# Side-chain replacements in a nanobody against an Enterococcus PTS EIIA protein

The target was a PTS EIIA type-1 domain-containing protein from Enterococcus.

Target sequence: MFNLFKKKRNEVASPMTGQVILITEVEDAVFSSKAMGDGFAVKPSERNVYSPIKGKVTSIFPTKYAIGLVDEKGLDVLVHIGIDTVELAGNGFEITVQEGANVDFDTQVATVDLAYLKSKNKPTTTMVIWTNGAKATLAIKPGQYTAKTIIGEVK

Starting nanobody, numbered sequentially along the chain: EVQLVESGGGVVQPGGSLRLSCAASGSSFRILENYWYRQAAGIERELIATIKADGTTKYVDSVKGRFTISRDNSENTMYLQMNSLRAEDTGLYYCAAFIMHGSRVREYWGQGTLVTVSS

All structures and binding outcomes here came from computation, with none measured experimentally.

## Variant 1: p.Tyr35Met and p.Glu107Leu

The nanobody's Tyr35, in CDR1, hydrogen-bonded to target Tyr65 and touched Val86. Its Glu107, in CDR3, lay against target Phe61, Pro62 and Thr63, hydrogen-bonding to the threonine's backbone and side chain. With methionine and leucine there, the variant came out far behind in the prediction. No reliable pose emerged, perhaps because neither could reproduce those bonds.

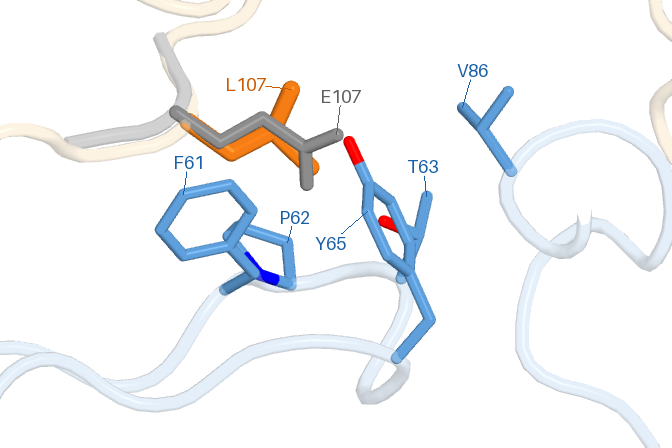
The p.Glu107Leu replacement is laid onto the reference pose, with the old side chain gray, the new one orange, and target residues including Phe61 and Thr63 blue. The close-ups each come from a single predicted structure, whose polar contacts are dashed; some don't hold up in repeat predictions, and the text doesn't count them.

## Variant 2: p.Lys52Tyr, p.Asp54Phe and p.Glu107Phe

Aromatics replaced the binder's Glu107 and two CDR2 residues: Lys52, salt-bridged to target Asp28 and Asp84, and Asp54, which had no steady partner. The prediction put this variant far behind. Its placement was uncertain, plausibly because two polar anchors went at once.

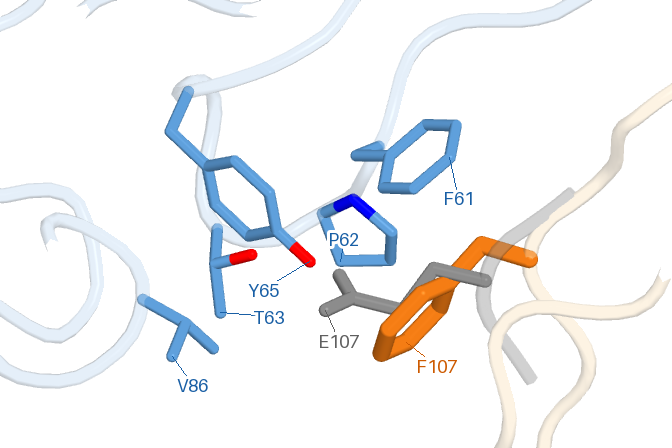
The p.Glu107Phe replacement is shown with target Phe61, Pro62 and Thr63.

## Variant 3: p.Met100His, p.Ser103Asn and p.Arg106Thr

In CDR3, Met100 touched target Thr131, while Ser103 hydrogen-bonded to target Asp76 and, through its backbone, Thr131. Binder Arg106 engaged the target's Thr58 backbone, Ser59 and Glu99. Replacing all three left the variant far behind in the prediction. Without a dependable pose, the cause remained unclear.

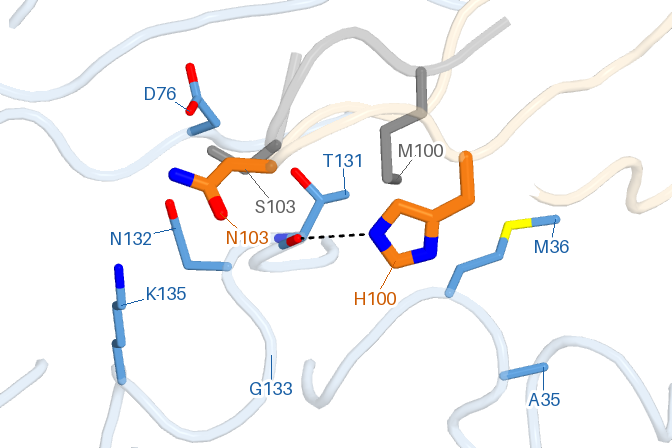
Target Met36, Asp76, Thr131 and Asn132 appear around p.Ser103Asn and p.Met100His.

## Variant 4: p.Lys52Ala and p.Ser103Gly

These truncations removed the binder side chains reaching target Asp28 and Asp84 from CDR2, and Asp76 and Asn132 from CDR3. The pair came out far behind. Gly103 kept the backbone bond to target Thr131, but Ala52 made no steady contact, and binder Lys58 and Val105 lost contacts too. Losing charge pairing with the acidic patch was a likely cause.

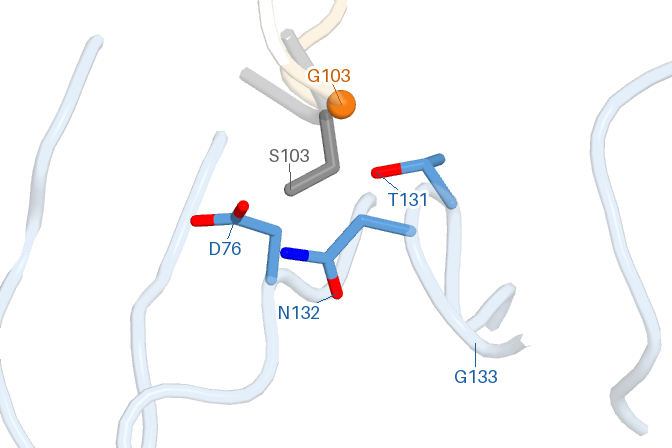
The p.Ser103Gly site is drawn beside target Asp76, Thr131 and Asn132.

## Variant 5: p.Tyr35Met and p.Phe98Tyr

Methionine again replaced binder Tyr35, and a hydroxyl was added to CDR3's Phe98, which nestled among target Met36, Phe61 and Leu78. In the prediction, this fell far behind. Met35 still touched target Val86. Tyr98 kept target Phe61 and hydrogen-bonded to Tyr65 but left Met36 and Leu78, suggesting that a polar bond was poor compensation for hydrophobic packing.

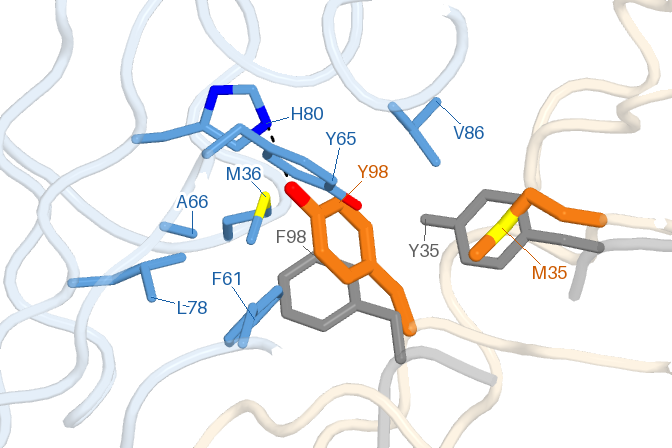
Both p.Phe98Tyr and p.Tyr35Met appear with target Met36, Phe61, Tyr65, Leu78 and Val86.

## Variant 6: p.Leu32Ile, p.Glu33Asn and p.Arg106Lys

In CDR1, Leu32 grazed target Met36 and Glu33 had no steady partner, while CDR3's Arg106 reached target Thr58, Ser59 and Glu99. This variant came out ahead in the prediction and became the reference. Lys106 kept the contact with target Ser59 and the Glu99 salt bridge, but neither new CDR1 residue made steady contact. The contacts did not explain the gain, though shedding a negative charge may have suited this acidic surface.

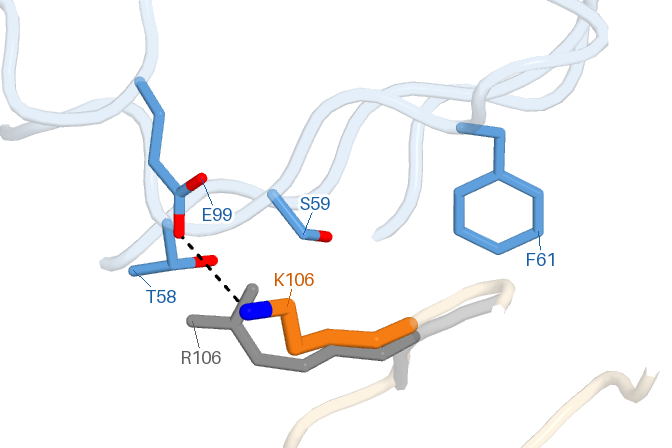
Target Thr58, Ser59 and Glu99 are drawn with p.Arg106Lys.

## Variant 7: p.Ser103Gln and p.Glu107Thr

Binder Ser103, now hydrogen-bonded to target Asp76 and Asn132, was lengthened, and Glu107, bonded to target Thr63, was shortened. The result landed far behind the new reference. Gln103 kept its backbone bond but lost the side-chain ones, and Thr107 only brushed target Phe61 and Tyr65. Threonine was probably too short to hold that loop.

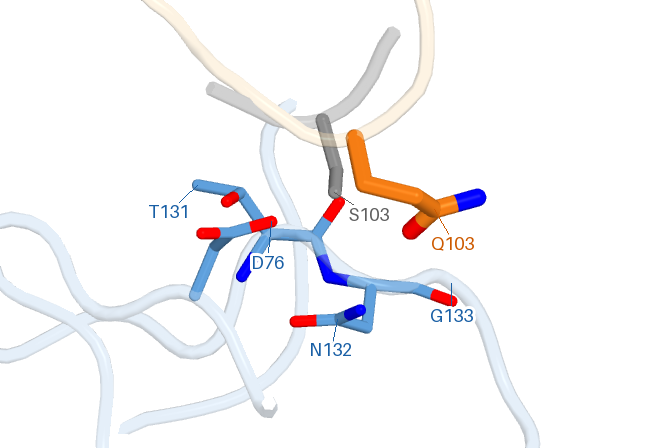
The p.Ser103Gln replacement appears beside target Asp76, Thr131 and Asn132.

## Variant 8: p.Phe98Met, p.Met100Thr and p.Val105Asn

Within CDR3, Phe98 rested on target Met36 and Phe61, Met100 grazed target Thr131, and Val105 lay against target Phe61 and Leu78. Their replacements came out far behind. Met98 retained the packing and added target Tyr65, while Thr100 made no steady contact. Asn105 kept a backbone bond to target Ser59 but lost Phe61, its amide probably ill suited to nonpolar neighbours.

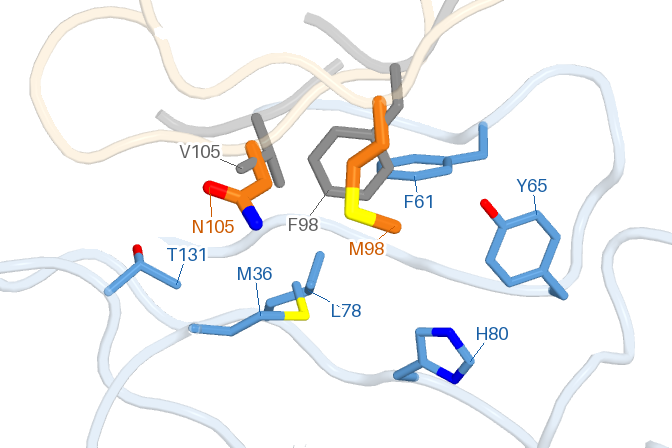
Target Met36, Phe61, Tyr65 and Leu78 accompany p.Phe98Met and p.Val105Asn.

## Variant 9: p.Tyr35Asp and p.Ser103Gly

Aspartate replaced binder Tyr35, by now touching only target Val86, and glycine removed the serine hydroxyl bonded to target Asp76 and Asn132. The prediction placed the pair ahead, and both were carried forward. Asp35 scarcely reached target Val86, and Gly103 kept its bond to target Thr131. Binder Arg30 gained a bond to the target's Ala35 backbone, and binder Ile32 and Met100 settled onto target Met36, perhaps outweighing the losses. This made p.Lys52Ala the likelier culprit in variant 4.

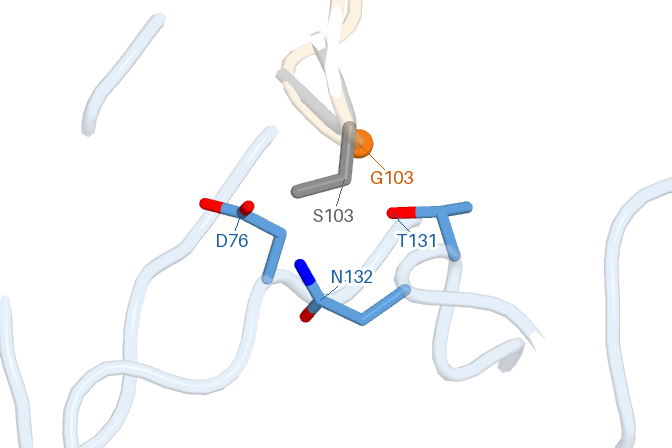
The p.Ser103Gly site is shown with target Asp76, Thr131 and Asn132.

## Variant 10: p.Ser28Gly and p.Ala53Leu

Neither Ser28 in CDR1 nor Ala53 in CDR2 touched the target steadily. With glycine and leucine there, the variant came out ahead and became the reference. Gly28 made no steady contact, but Leu53 and its neighbour Asp54 met target Val30, and framework Leu47 reached target Val86. Covering these helical valines probably helped, although neither replacement was tested alone.

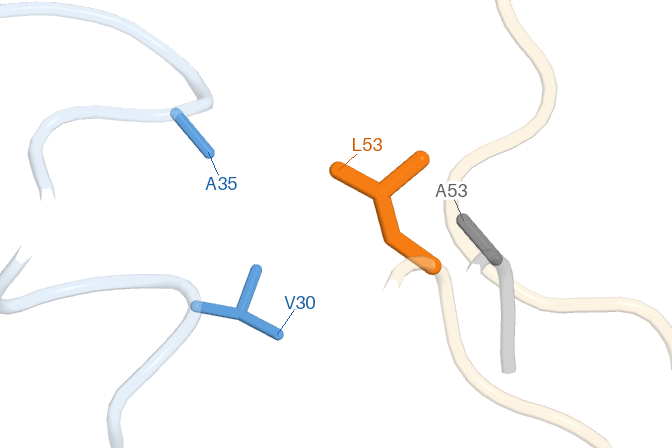
Target Val30 and Ala35 are shown beside p.Ala53Leu.

## Variant 11: p.Gly103Arg, p.Arg104Asn and p.Glu107Tyr

In CDR3, Arg104 touched target Thr58 and formed a salt bridge with Asp76, while binder Gly103 and Glu107 bonded to target Thr131 and Thr63, respectively. Changing all three put the variant far behind in the prediction. No trustworthy pose remained, possibly because both charged anchors were gone.

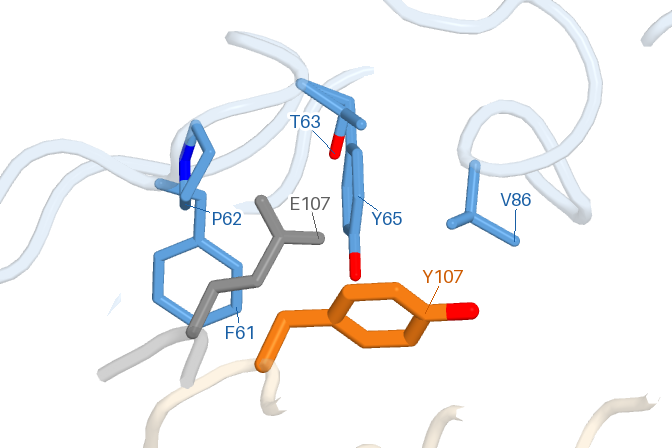
The p.Glu107Tyr replacement is drawn with target Phe61, Pro62 and Thr63.

## Variant 12: p.Leu53Val and p.Val105Tyr

Binder Leu53, on target Val30, shrank, while binder Val105, on target Phe61 and Leu78, grew. This combination came out far behind. Val53 hardly reached its partner. Tyr105 found target Met36 and Thr131 but gave up Phe61 and the backbone bond to Ser59, suggesting that its bulk displaced CDR3.

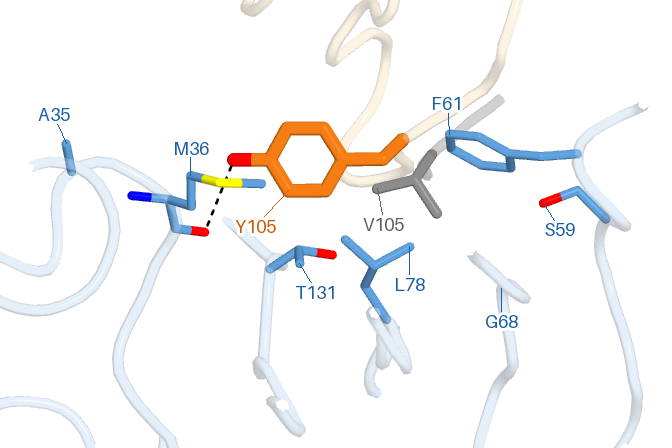
Target Met36, Ser59, Phe61, Leu78 and Thr131 appear with p.Val105Tyr.

## Variant 13: p.Ile32Trp, p.Asp35Leu and p.Phe98Val

The binder's Ile32 touched target Met36, its Asp35 grazed target Val86, and its Phe98 spanned target Met36, Phe61, Tyr65 and Leu78. The variant came out behind in the prediction. Val98 kept only target Phe61, while Leu35 rested on target Val86 and Trp32 covered target Met36, Leu78 and Thr131. Tryptophan may have partly made up for the missing ring.

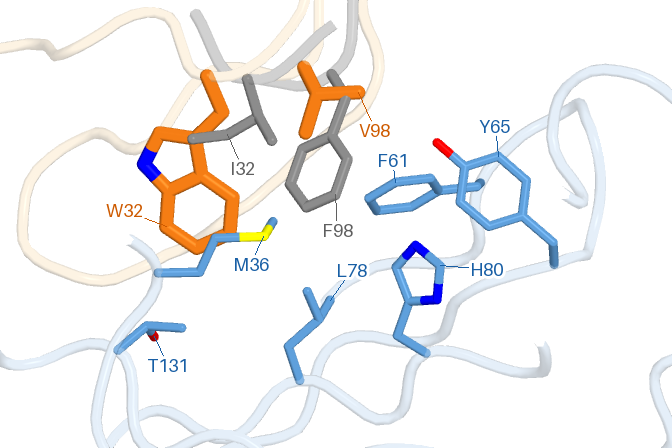
Both p.Phe98Val and p.Ile32Trp are shown among target Met36, Phe61, Leu78 and Thr131.

## Variant 14: p.Arg104Lys and p.Val105His

Lysine replaced binder Arg104, beside target Thr58 and Asp76, and histidine replaced binder Val105, beside target Phe61 and Leu78. The prediction left this pair far behind. Lys104 kept the salt bridge but lost target Thr58. His105 gained hydrogen bonds to target Thr131 and the Val77 backbone but lost Phe61. The added bonds apparently did not repay the lost packing.

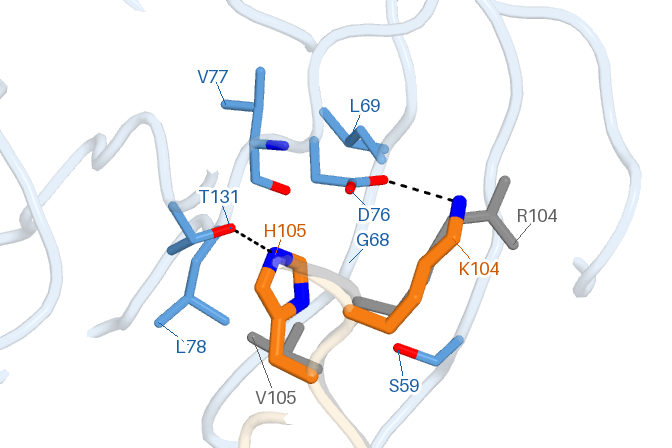
Target Asp76, Val77, Leu78 and Thr131 are drawn around p.Val105His and p.Arg104Lys.

## Variant 15: p.Arg104Tyr and p.Glu107Lys

Binder Arg104 lost the charge that paired with target Asp76, and binder Glu107, on target Thr63, had its charge reversed. The variant came out far behind. It could not be placed reliably, perhaps because the salt bridge was impossible and lysine's side chain cannot accept hydrogen bonds as glutamate's does.

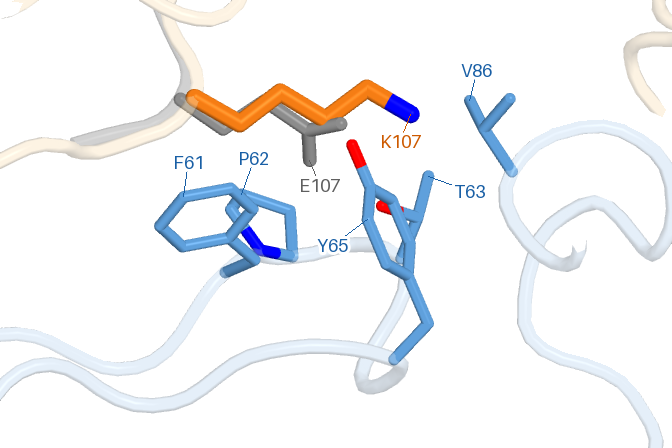
The p.Glu107Lys replacement is overlaid on the reference pose near target Phe61, Pro62 and Thr63.

## Variant 16: p.Asp35Leu, p.Lys52Ser and p.Glu107Arg

The binder's Asp35 only skimmed target Val86, whereas its Lys52 bridged target Asp28 and Asp84 and its Glu107 held target Thr63. Their replacements fell far behind in the prediction. No convincing pose was found, plausibly because the same two anchors were removed as in variant 2.

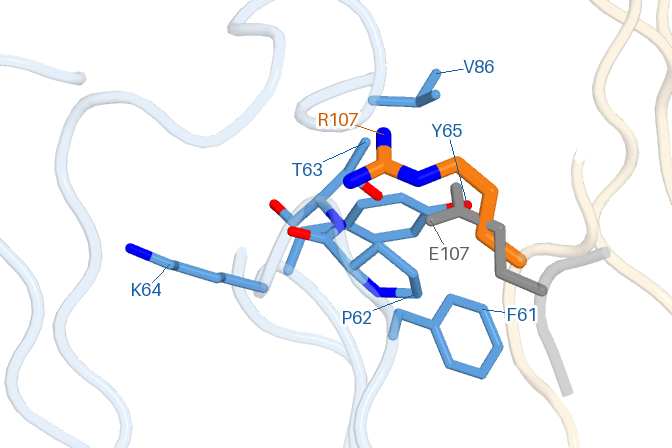
Target Phe61, Thr63 and Lys64 appear with p.Glu107Arg, superimposed on the reference pose.

## Variant 17: p.Arg30Ser, p.Met100Gly and p.Gly103Ile

CDR1's Arg30 bonded to the target's Ala35 backbone. In CDR3, Met100 lay on target Met36 and Thr131, and Gly103 bonded to that threonine. This variant came out far behind. Ser30 and Gly100 made no steady contacts, and binder Val105 lost its bond to target Ser59. These losses probably outweighed the new packing of Ile103 against target Asp76 and Asn132.

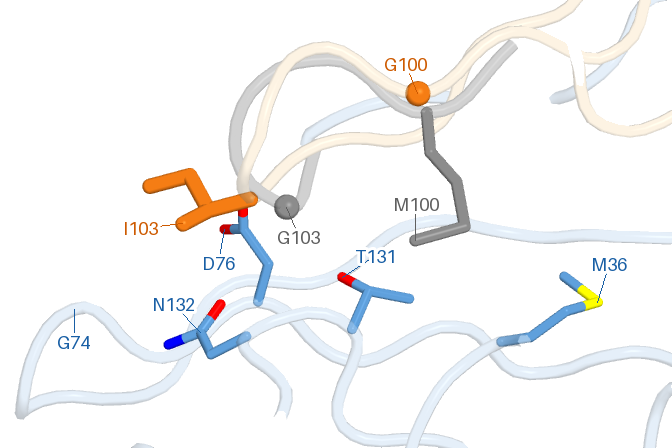
Both p.Gly103Ile and p.Met100Gly appear with target Met36, Asp76, Thr131 and Asn132.

## The final design and what the target wants

Variant 10 was the best overall and came out far ahead of the start in the prediction. It carried p.Ser28Gly, p.Leu32Ile, p.Glu33Asn, p.Tyr35Asp, p.Ala53Leu, p.Ser103Gly and p.Arg106Lys, and its interface was modelled with confidence.

Final sequence: EVQLVESGGGVVQPGGSLRLSCAASGSGFRIINNDWYRQAAGIERELIATIKLDGTTKYVDSVKGRFTISRDNSENTMYLQMNSLRAEDTGLYYCAAFIMHGGRVKEYWGQGTLVTVSS

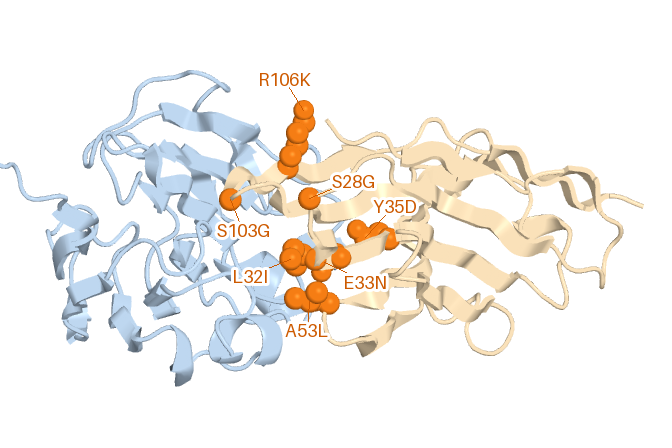
The final complex shows the target in pale blue, the binder in pale orange and the changed side chains as orange spheres.

The predictions favored a hydrophobic core in CDR3, with phenylalanine at 98, methionine at 100 and a compact valine at 105 together covering target Met36, Phe61 and Leu78. Around it, they favored positive binder residues facing target acids: Lys52 for Asp28 and Asp84, the never-replaced Lys58 for Asp84 and Glu87, and Arg104 for Asp76. Binder Glu107 held target Thr63, and every variant replacing it fell far behind. Leucine at binder position 53 appeared to suit target Val30, while glycine sufficed for the backbone bond from 103.

The predictions disfavored removing the charged anchors, trading away the binder's Phe98, or putting polar or bulky side chains at 105, even when new hydrogen bonds formed. Because replacements always came in groups, each of these preferences remained an inference.